The starting design is a 90-residue minibinder that lays its first helix and its strands against a Nudix hydrolase domain-containing protein from Paracoccaceae.

Target: MSYEGKANIPAQKKGKAVTTGAVGAEAGDRPPRTQYGALCWRRRRGGSEIEVLLVSSRETGRWIIPKGWPIKGLGPSETARQEAYEEAGVNGKVSDACAGIYSYTKLLGPQRSNGVPCVVAVYPIRVSKLLDDFPEREERRRRWFSPKKAAQKVDEPELRALLREFPEVLGKKGEKSGGPKKAS

Starting binder: MSRRRRRRLRYIRFKVIARRGGRYVKKLYRAEVPEEFLEKLRRHMLEIMERYAERAGIVAVPGFQVSPAASEDYEDAPEEFLEVLREVLA

Computed backbone of the complex, before any changes:
């Protein structure tokens, strides 16, 4: 049975009830909300090294990966690809093999004293082109980094680890079973 | 079928948030998965976590990563988790 992303999860259309119900009480659990993120990567010209793409957060300006809420009718990897296009102008091939999951707490509500745990499932995208015209080009900066440098730029510890480990994930699949190298 | 000739083990690590005595507690677990199953595990990662959380009565499983090293702070995953892995990865 293939995972379909549970597109019927009625996630975040009514955010008001979540932001007001948790302060100071054991009023029900706040289940994690799922987002899908894109680990957009390219191989550096003339080498075996890779780079990954980060974008600035609209709220804080900090470096993050493209990500968003589930989109009706799209699976997890398809949602990640759509978000990478909208936020970073990425055109590329998405893998439906999740590279990892990271969590963070999204602060909501006027007091920001409570948070909603969010889980981001991350899908690799091999970038073929960065488009100059894309929906959020006026709101977001985008930049390529080495995986090590990208890990230094993001805040979430689990995302840092994911970024540091990503070259190994790619290398193990390609290098040990691959044919002749196509070095440039 | 050449799976028995090249099997290597990789670690996965994850967190759970459970409710115990009216409080939320966090536990860190690890499990071994044959390397040949990593791609399938990644394709079904969210399903595995959802099934395990429901079966074990856990509030949430917010993190799940494949790692080359077993962290010293992680406990071996409960048998219930391994059963879910076998069911999904079979």
């Amino acid at each position: 049975m293939s995972y379909e992303g549970k597109a019927n999860i009625p996630a975040q259309k009514k955010g008001k009830a979540v932001t007001t119900g948790a302060v100071g009480a054991e009023a029900g659990d706040r289940p994690p909300r799922t987002q899908y993120g894109a680990l957009c990567w390219r191989r550096r010209r003339g080498g075996s090294e890779i780079e990954v793409l980060l974008v600035s957060s609209r709220e804080t300006g900090r470096w993050i990966i493209p990500k968003g809420w589930p989109i009706k009718g799209l699976g997890p990897s398809e949602t990640a690809r759509q978000e990478a296009y909208e936020e970073a102008g990425v055109n590329g091939k998405v893998s439906d093999a999740c590279a990892g999951i990271y969590s963070y707490t999204k602060l909501l509500g006027p007091q920001r004293s409570n948070g909603v745990p969010c889980v981001v499932a991350v899908y690799p995208i091999r970038v073929s082109k960065l488009l100059d015209d894309f929906p959020e080009r006026e709101e977001r900066r985008r930049r390529w980094f080495s995986p090590k440098k990208a890990a230094q730029k993001v805040d979430e510890p689990e995302l840092r680890a994911l970024l540091r480990e990503f070259p190994e994930v790619l290398g193990k699949k390609g290098e040990k079973s691959g044919g002749p190298k196509k070095a440039s | 079928m050449s799976r028995r000739r090249r099997r290597r083990l990789r670690y996965i690590r994850f967190k759970v948030i459970a409710r115990r005595g009216g409080r939320y507690v966090k536990k860190l677990y690890r499990a071994e998965v044959p390397e040949e199953f990593l791609e399938k595990l990644r394709r079904h990662m969210l399903e595995i976590m959802e099934r395990y959380a429901e079966r074990a009565g856990i509030v949430a499983v917010p993190g799940f990563q494949v790692s080359p090293a077993a962290s010293e702070d992680y406990e071996d995953a409960p048998e219930e988790f391994l059963e879910v892995l076998r069911e999904v990865l079979a």

On the binder's first helix, Arg42, Arg43, Met45 and Leu46 cover the target's stretch from Asp96 to Ile101 and nearby Ala121. Around them, binder Arg10, Lys15 and Glu39 form salt bridges with target Glu168, Glu158 and Lys173, respectively. All structures and outcomes here come from computer prediction, with no laboratory measurement. Each variant is compared with the template, the best design up to that point.

Changing arginine 10 to histidine, arginine 42 to lysine and glutamate 50 to proline weakens predicted binding. No reliable pose emerges. In the template, Arg10 pairs with target Glu168, and Arg42 rests on target Ala97, Cys98 and Val169. Glu50 has no steady contact, but proline can break a helix, so any of the three could be responsible.

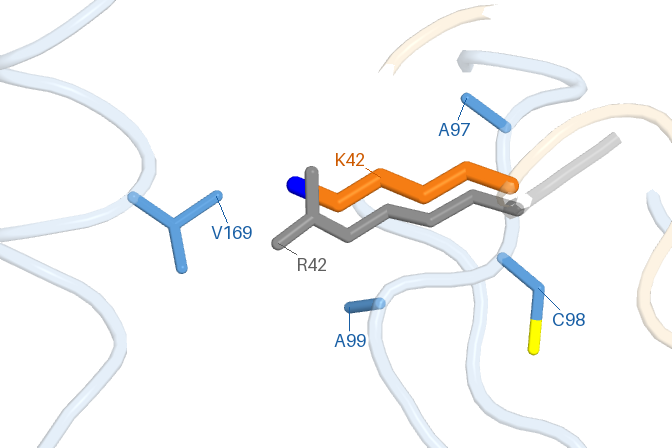
Arginine 42 to lysine on the template's pose, near target Ala97, Cys98 and Val169, with the old side chain gray, the new one orange and target residues blue. Here and below, any dashes link polar atoms that lie close in one sampled model; some don't hold up in repeat predictions, and the text doesn't count them.

The leucine 46 to serine variant shows reduced predicted binding. Leu46 packs against target Ala121, whereas the serine version finds no clear placement. A small polar side chain probably covers this nonpolar spot poorly.

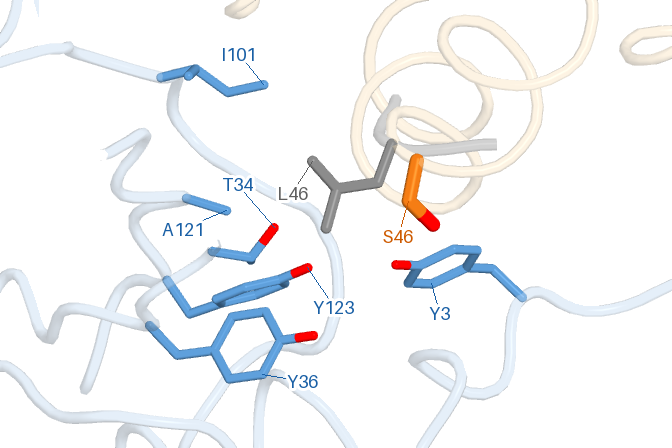
Leucine 46 to serine on the template's pose, near target Tyr36, Ala121 and Tyr123.

Combining tyrosine 24 to arginine, leucine 46 to histidine and glutamate 47 to alanine is predicted to be unfavorable. The complex becomes uncertain. Tyr24 had packed against and hydrogen-bonded to target Asp29, while Glu47 had no regular partner. Histidine again puts polarity beside target Ala121, though its effect cannot be separated from the others.

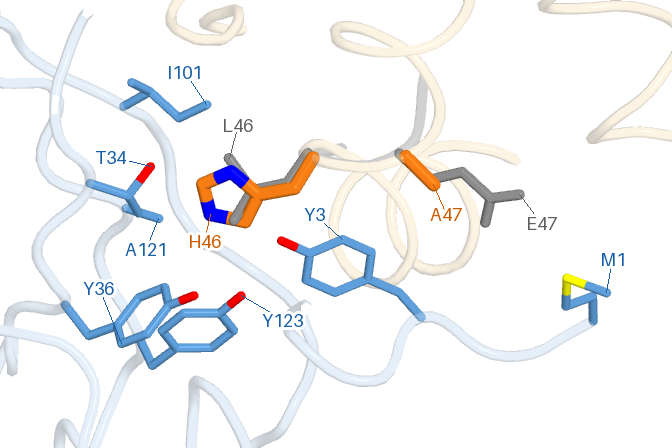
Leucine 46 to histidine and glutamate 47 to alanine on the template's pose, near target Tyr3, Ala121 and Tyr123.

With glutamine 65 changed to phenylalanine, predicted binding is about the same. On the binder's third strand, Gln65 packs against target Glu158 and hydrogen-bonds to its backbone. The ring keeps the packing but cannot make that bond; the pose shifts, and binder Glu39 loses its salt bridge to target Lys173. Neither polar link seems essential, and the template keeps glutamine.

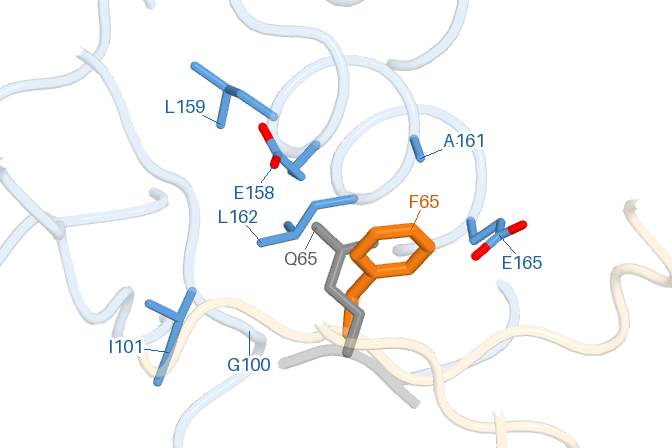
Glutamine 65 to phenylalanine, near target Glu158, Ala161 and Leu162.

The arginine 43 to alanine variant is expected to bind less well. Arg43 lies against the target loop at Asp96 and Ala97, and without it the binder has no dependable pose. Alanine likely lacks both the reach and the positive charge that suit this acidic spot.

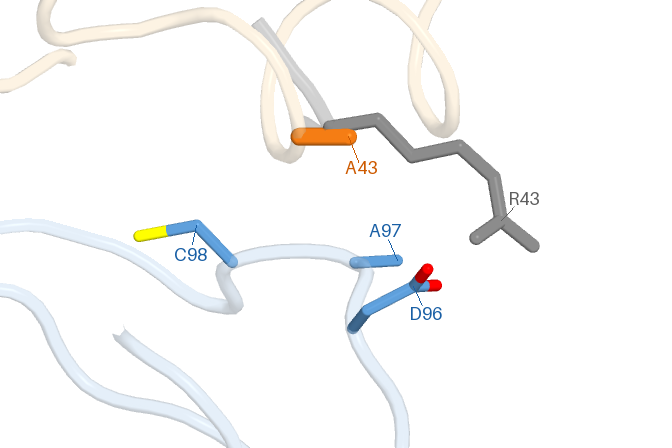
Arginine 43 to alanine on the template's pose, near target Asp96, Ala97 and Cys98.

Substituting arginine 42 to methionine, glutamate 50 to aspartate and phenylalanine 64 to proline is computed to be unfavorable. The binder's placement becomes unclear. Methionine removes the charged tip beside target Cys98, and position 50 had no steady contact. Phe64 only grazes target Gly100 and Ile101, but proline lacks the backbone NH that strands use for pairing. The cause remains unresolved.

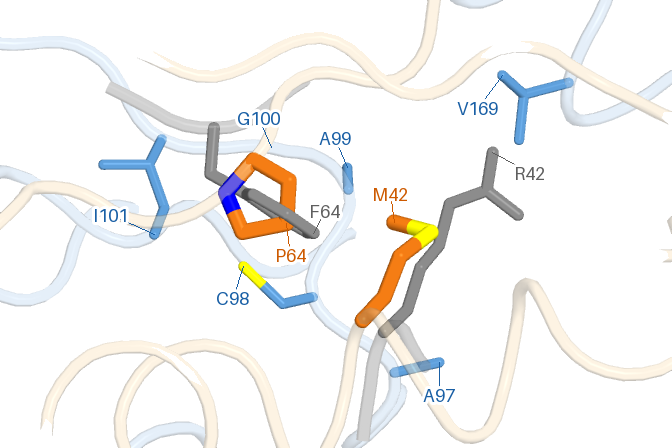
Arginine 42 to methionine and phenylalanine 64 to proline on the template's pose, near target Cys98, Gly100 and Ile101.

Valine 66 to glutamine weakens modelled binding. Val66 only brushes target Glu165, so lost contact hardly explains why the variant fails to settle. Valine's branched side chain may instead help hold the third strand in shape.

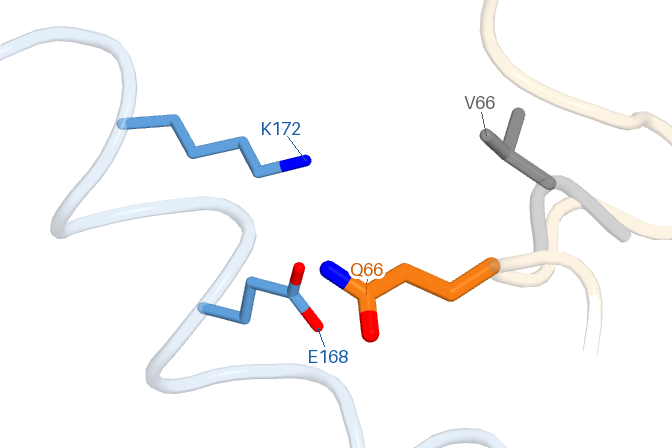
Valine 66 to glutamine on the template's pose, near target Glu168 and Lys172.

The valine 66 to lysine variant also shows reduced predicted binding. Lysine might in principle pair with target Glu165, but no convincing complex forms. Both long polar replacements fare poorly, consistent with a structural role for valine.

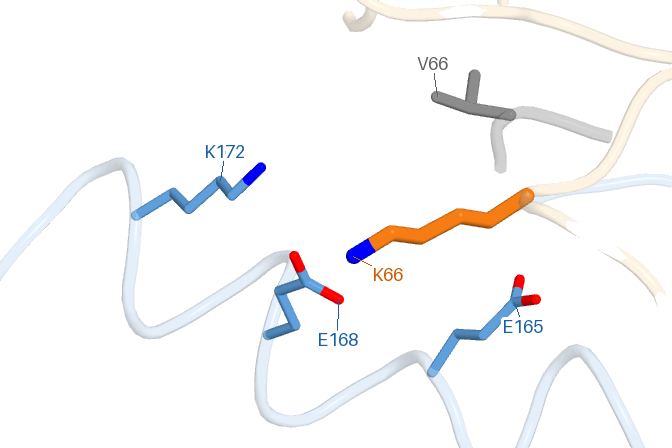
Valine 66 to lysine on the template's pose, near target Glu165, Glu168 and Lys172.

Arginine 42 to valine is unfavorable in the prediction. The binder loses its defined position. Arg42 packs across target Ala97, Cys98 and Val169 while its backbone bonds to that of Cys98. Valine is probably too short to span this patch, and it suits a helix less well.

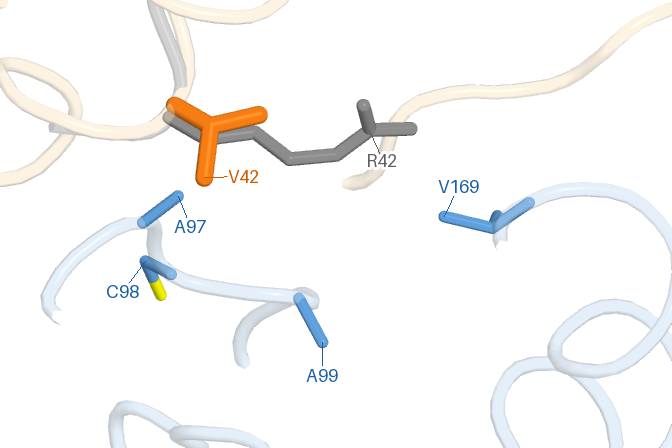
Arginine 42 to valine on the template's pose, near target Ala97, Cys98 and Val169.

For leucine 46 to aspartate, predicted binding falls below the template's. The packing on target Ala121 gives way to an uncertain pose, plausibly because burying a carboxylate against a nonpolar surface is costly.

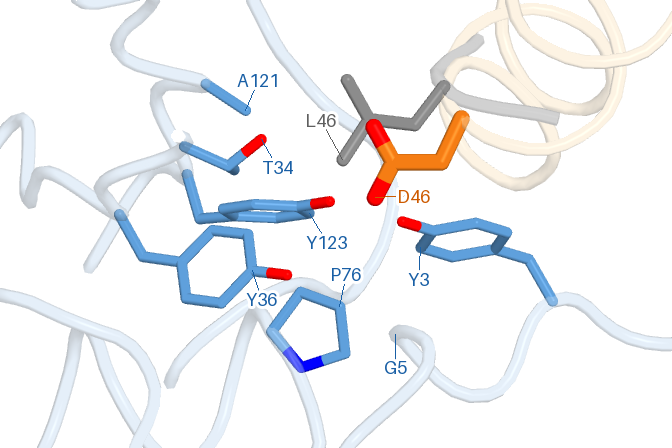
Leucine 46 to aspartate on the template's pose, near target Tyr36, Ala121 and Tyr123.

The leucine 46 to valine variant shows greatly improved predicted binding. Where leucine pressed on target Ala121, valine lightly touches Ala121 and Tyr123, and the pose shifts. A shorter side chain that stays nonpolar may let the helix seat better: binder Arg42 now has further hydrogen bonds to the backbone of target Cys98 and Ala99. This variant becomes the template.

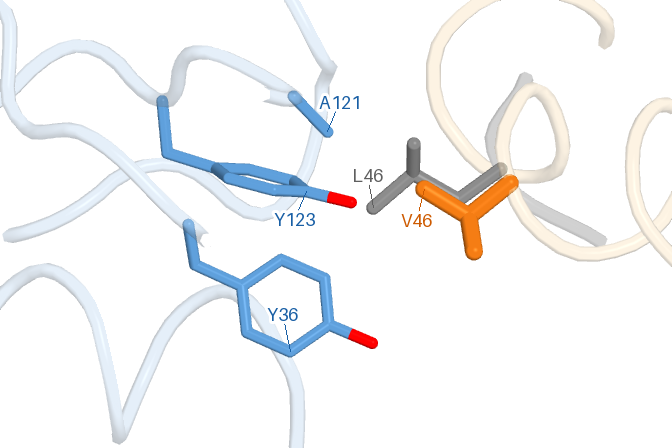
Leucine 46 to valine, with the old binder laid onto the new pose, near target Tyr36, Ala121 and Tyr123.

Valine 46 to lysine is predicted to be strongly unfavorable. The light contacts with target Ala121 and Tyr123 are replaced by an unresolved pose. Lysine brings both length and charge to a site that appears to prefer neither.

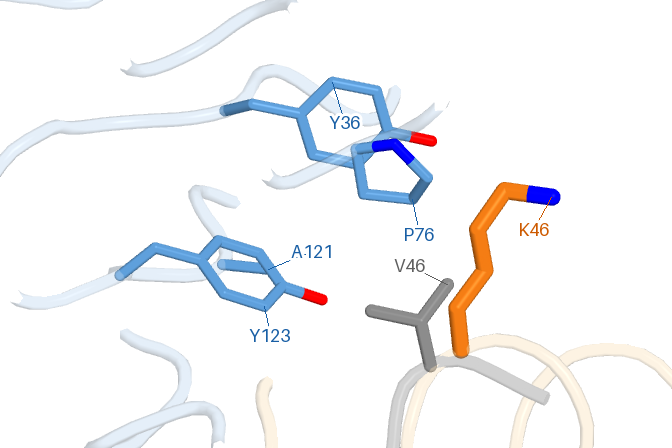
Valine 46 to lysine on the template's pose, near target Tyr36, Ala121 and Tyr123.

Changing arginine 20 to alanine, arginine 42 to aspartate and glutamate 79 to glutamine sharply weakens computed binding. No trustworthy complex results. Of the three, only Arg42 steadily contacts the target, and aspartate cannot replace its side-chain donors to the backbone of Cys98 and Ala99. That makes it the likeliest cause, though it is not isolated here.

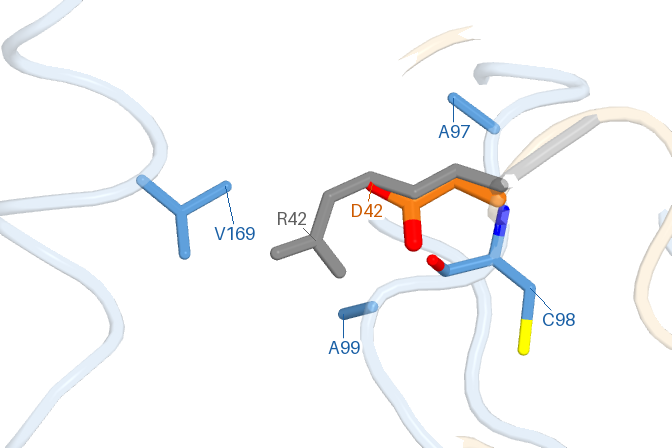
Arginine 42 to aspartate on the template's pose, near target Ala97, Cys98 and Ala99.

The phenylalanine 37 to tyrosine variant shows much poorer predicted binding. Phe37, in the first helix, has no steady target contact, so the interface does not explain the loss of a clear pose. The added hydroxyl might disturb the binder's own packing.

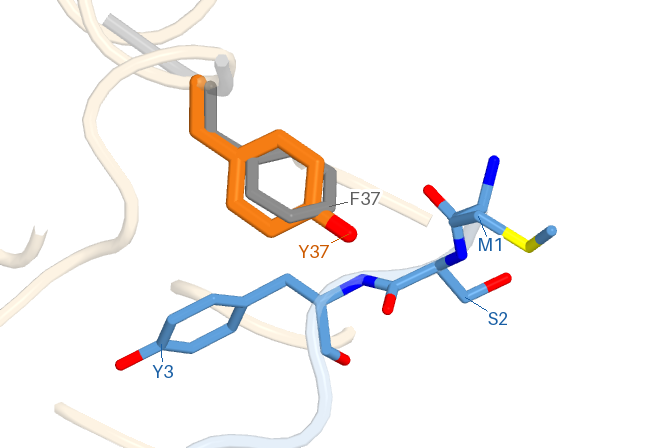
Phenylalanine 37 to tyrosine on the template's pose, near target Met1, Ser2 and Tyr3.

Leucine 85 to aspartate is modelled as highly unfavorable. Leu85, in the second helix, also lacks a regular target partner, yet the variant has no settled placement. A charge here may disrupt hydrophobic packing that supports the fold.

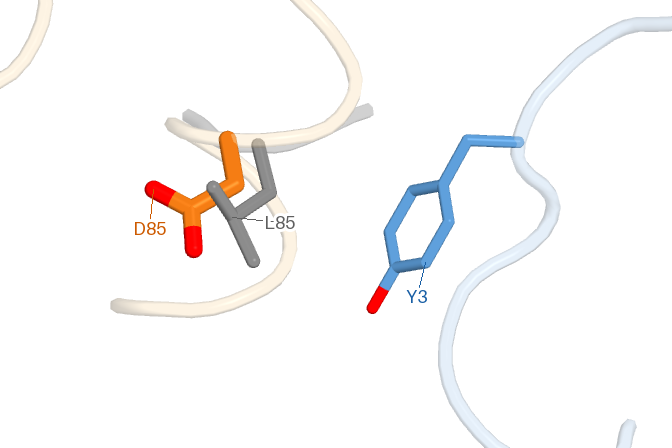
Leucine 85 to aspartate on the template's pose, near target Tyr3.

With proline 62 changed to serine, predicted binding improves greatly. Proline only skims target Ile101, Ser103 and Val119; serine packs against Ile101, Tyr102 and Ser103 and hydrogen-bonds to Glu158. As the pose shifts, binder Lys15 gains a hydrogen bond to target Ser103, while binder Phe64 loses a backbone bond to Ile101. Serine's hydroxyl and freer backbone probably suit this polar patch. The substitution joins Val46 in the template.

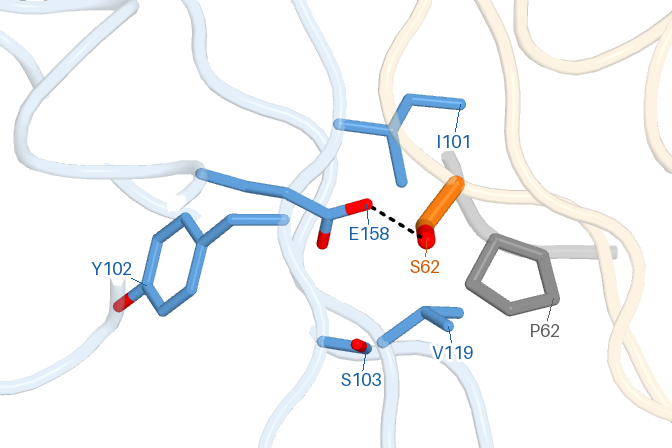
Proline 62 to serine, near target Ile101, Tyr102, Ser103 and Glu158.

The variant combining valine 33 to isoleucine, leucine 38 to valine and methionine 45 to alanine shows improved predicted binding. Positions 33 and 38 make no steady target contact before or after. Met45 covered target Cys98, Gly100 and Ile101, whereas alanine meets only Cys98. In the shifted pose, binder Phe64 packs on Cys98 and Gly100, and the backbone of binder Gly63 bonds to target Glu158, although Ser62 stops packing on Ile101 and Tyr102. Alanine may make room for the phenyl ring, but the gain belongs to the three substitutions together, and all are kept.

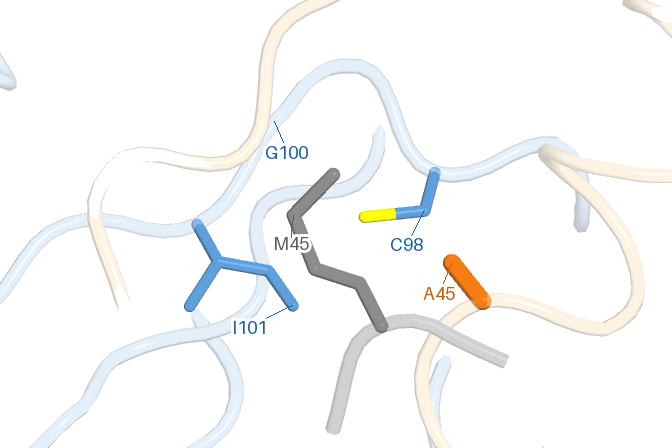
Methionine 45 to alanine, near target Cys98, Gly100 and Ile101.

This design, carrying Ile33, Val38, Ala45, Val46 and Ser62, is the best overall, with a confidently modelled interface and far better predicted binding than the start.

Final binder: MSRRRRRRLRYIRFKVIARRGGRYVKKLYRAEIPEEFVEKLRRHAVEIMERYAERAGIVAVSGFQVSPAASEDYEDAPEEFLEVLREVLA

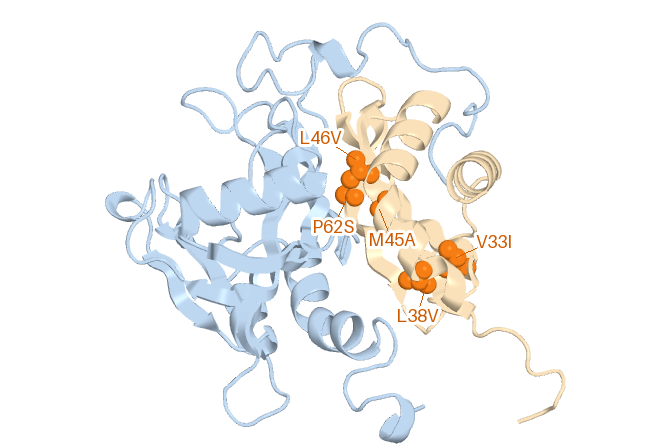
The whole final complex, with the target pale blue, the binder pale orange and side chains that differ from the start as orange spheres.

For this target, the predictions favor a helix and a strand sharing the stretch from Asp96 to Ser103. On the helix, they favor arginine at binder position 42 to cover target Ala97, Cys98 and Val169 and bond to the backbone, and arginine at 43 to pair with Asp96. Position 46 does best with compact, nonpolar valine, and alanine fits at 45, though it is tested only in combination.

On the strand, the favored arrangement has a small polar residue at 62, bonding to target Ser103 and Glu158, both of which binder Lys15 also engages. Binder Gly63 and Phe64 pair their backbones with target Ile101, and the phenyl ring covers Cys98 and Gly100. Position 65 tolerates glutamine or phenylalanine in the starting design, while binder Ile17 and Tyr24 add packing on target Pro117 in the final one.

The predictions disfavor shortening either helix arginine, polar or charged residues at 46, long polar residues at 66, and proline at 62. They also argue against adding polarity at Phe37 or Leu85, which matter even without steady contact with the target.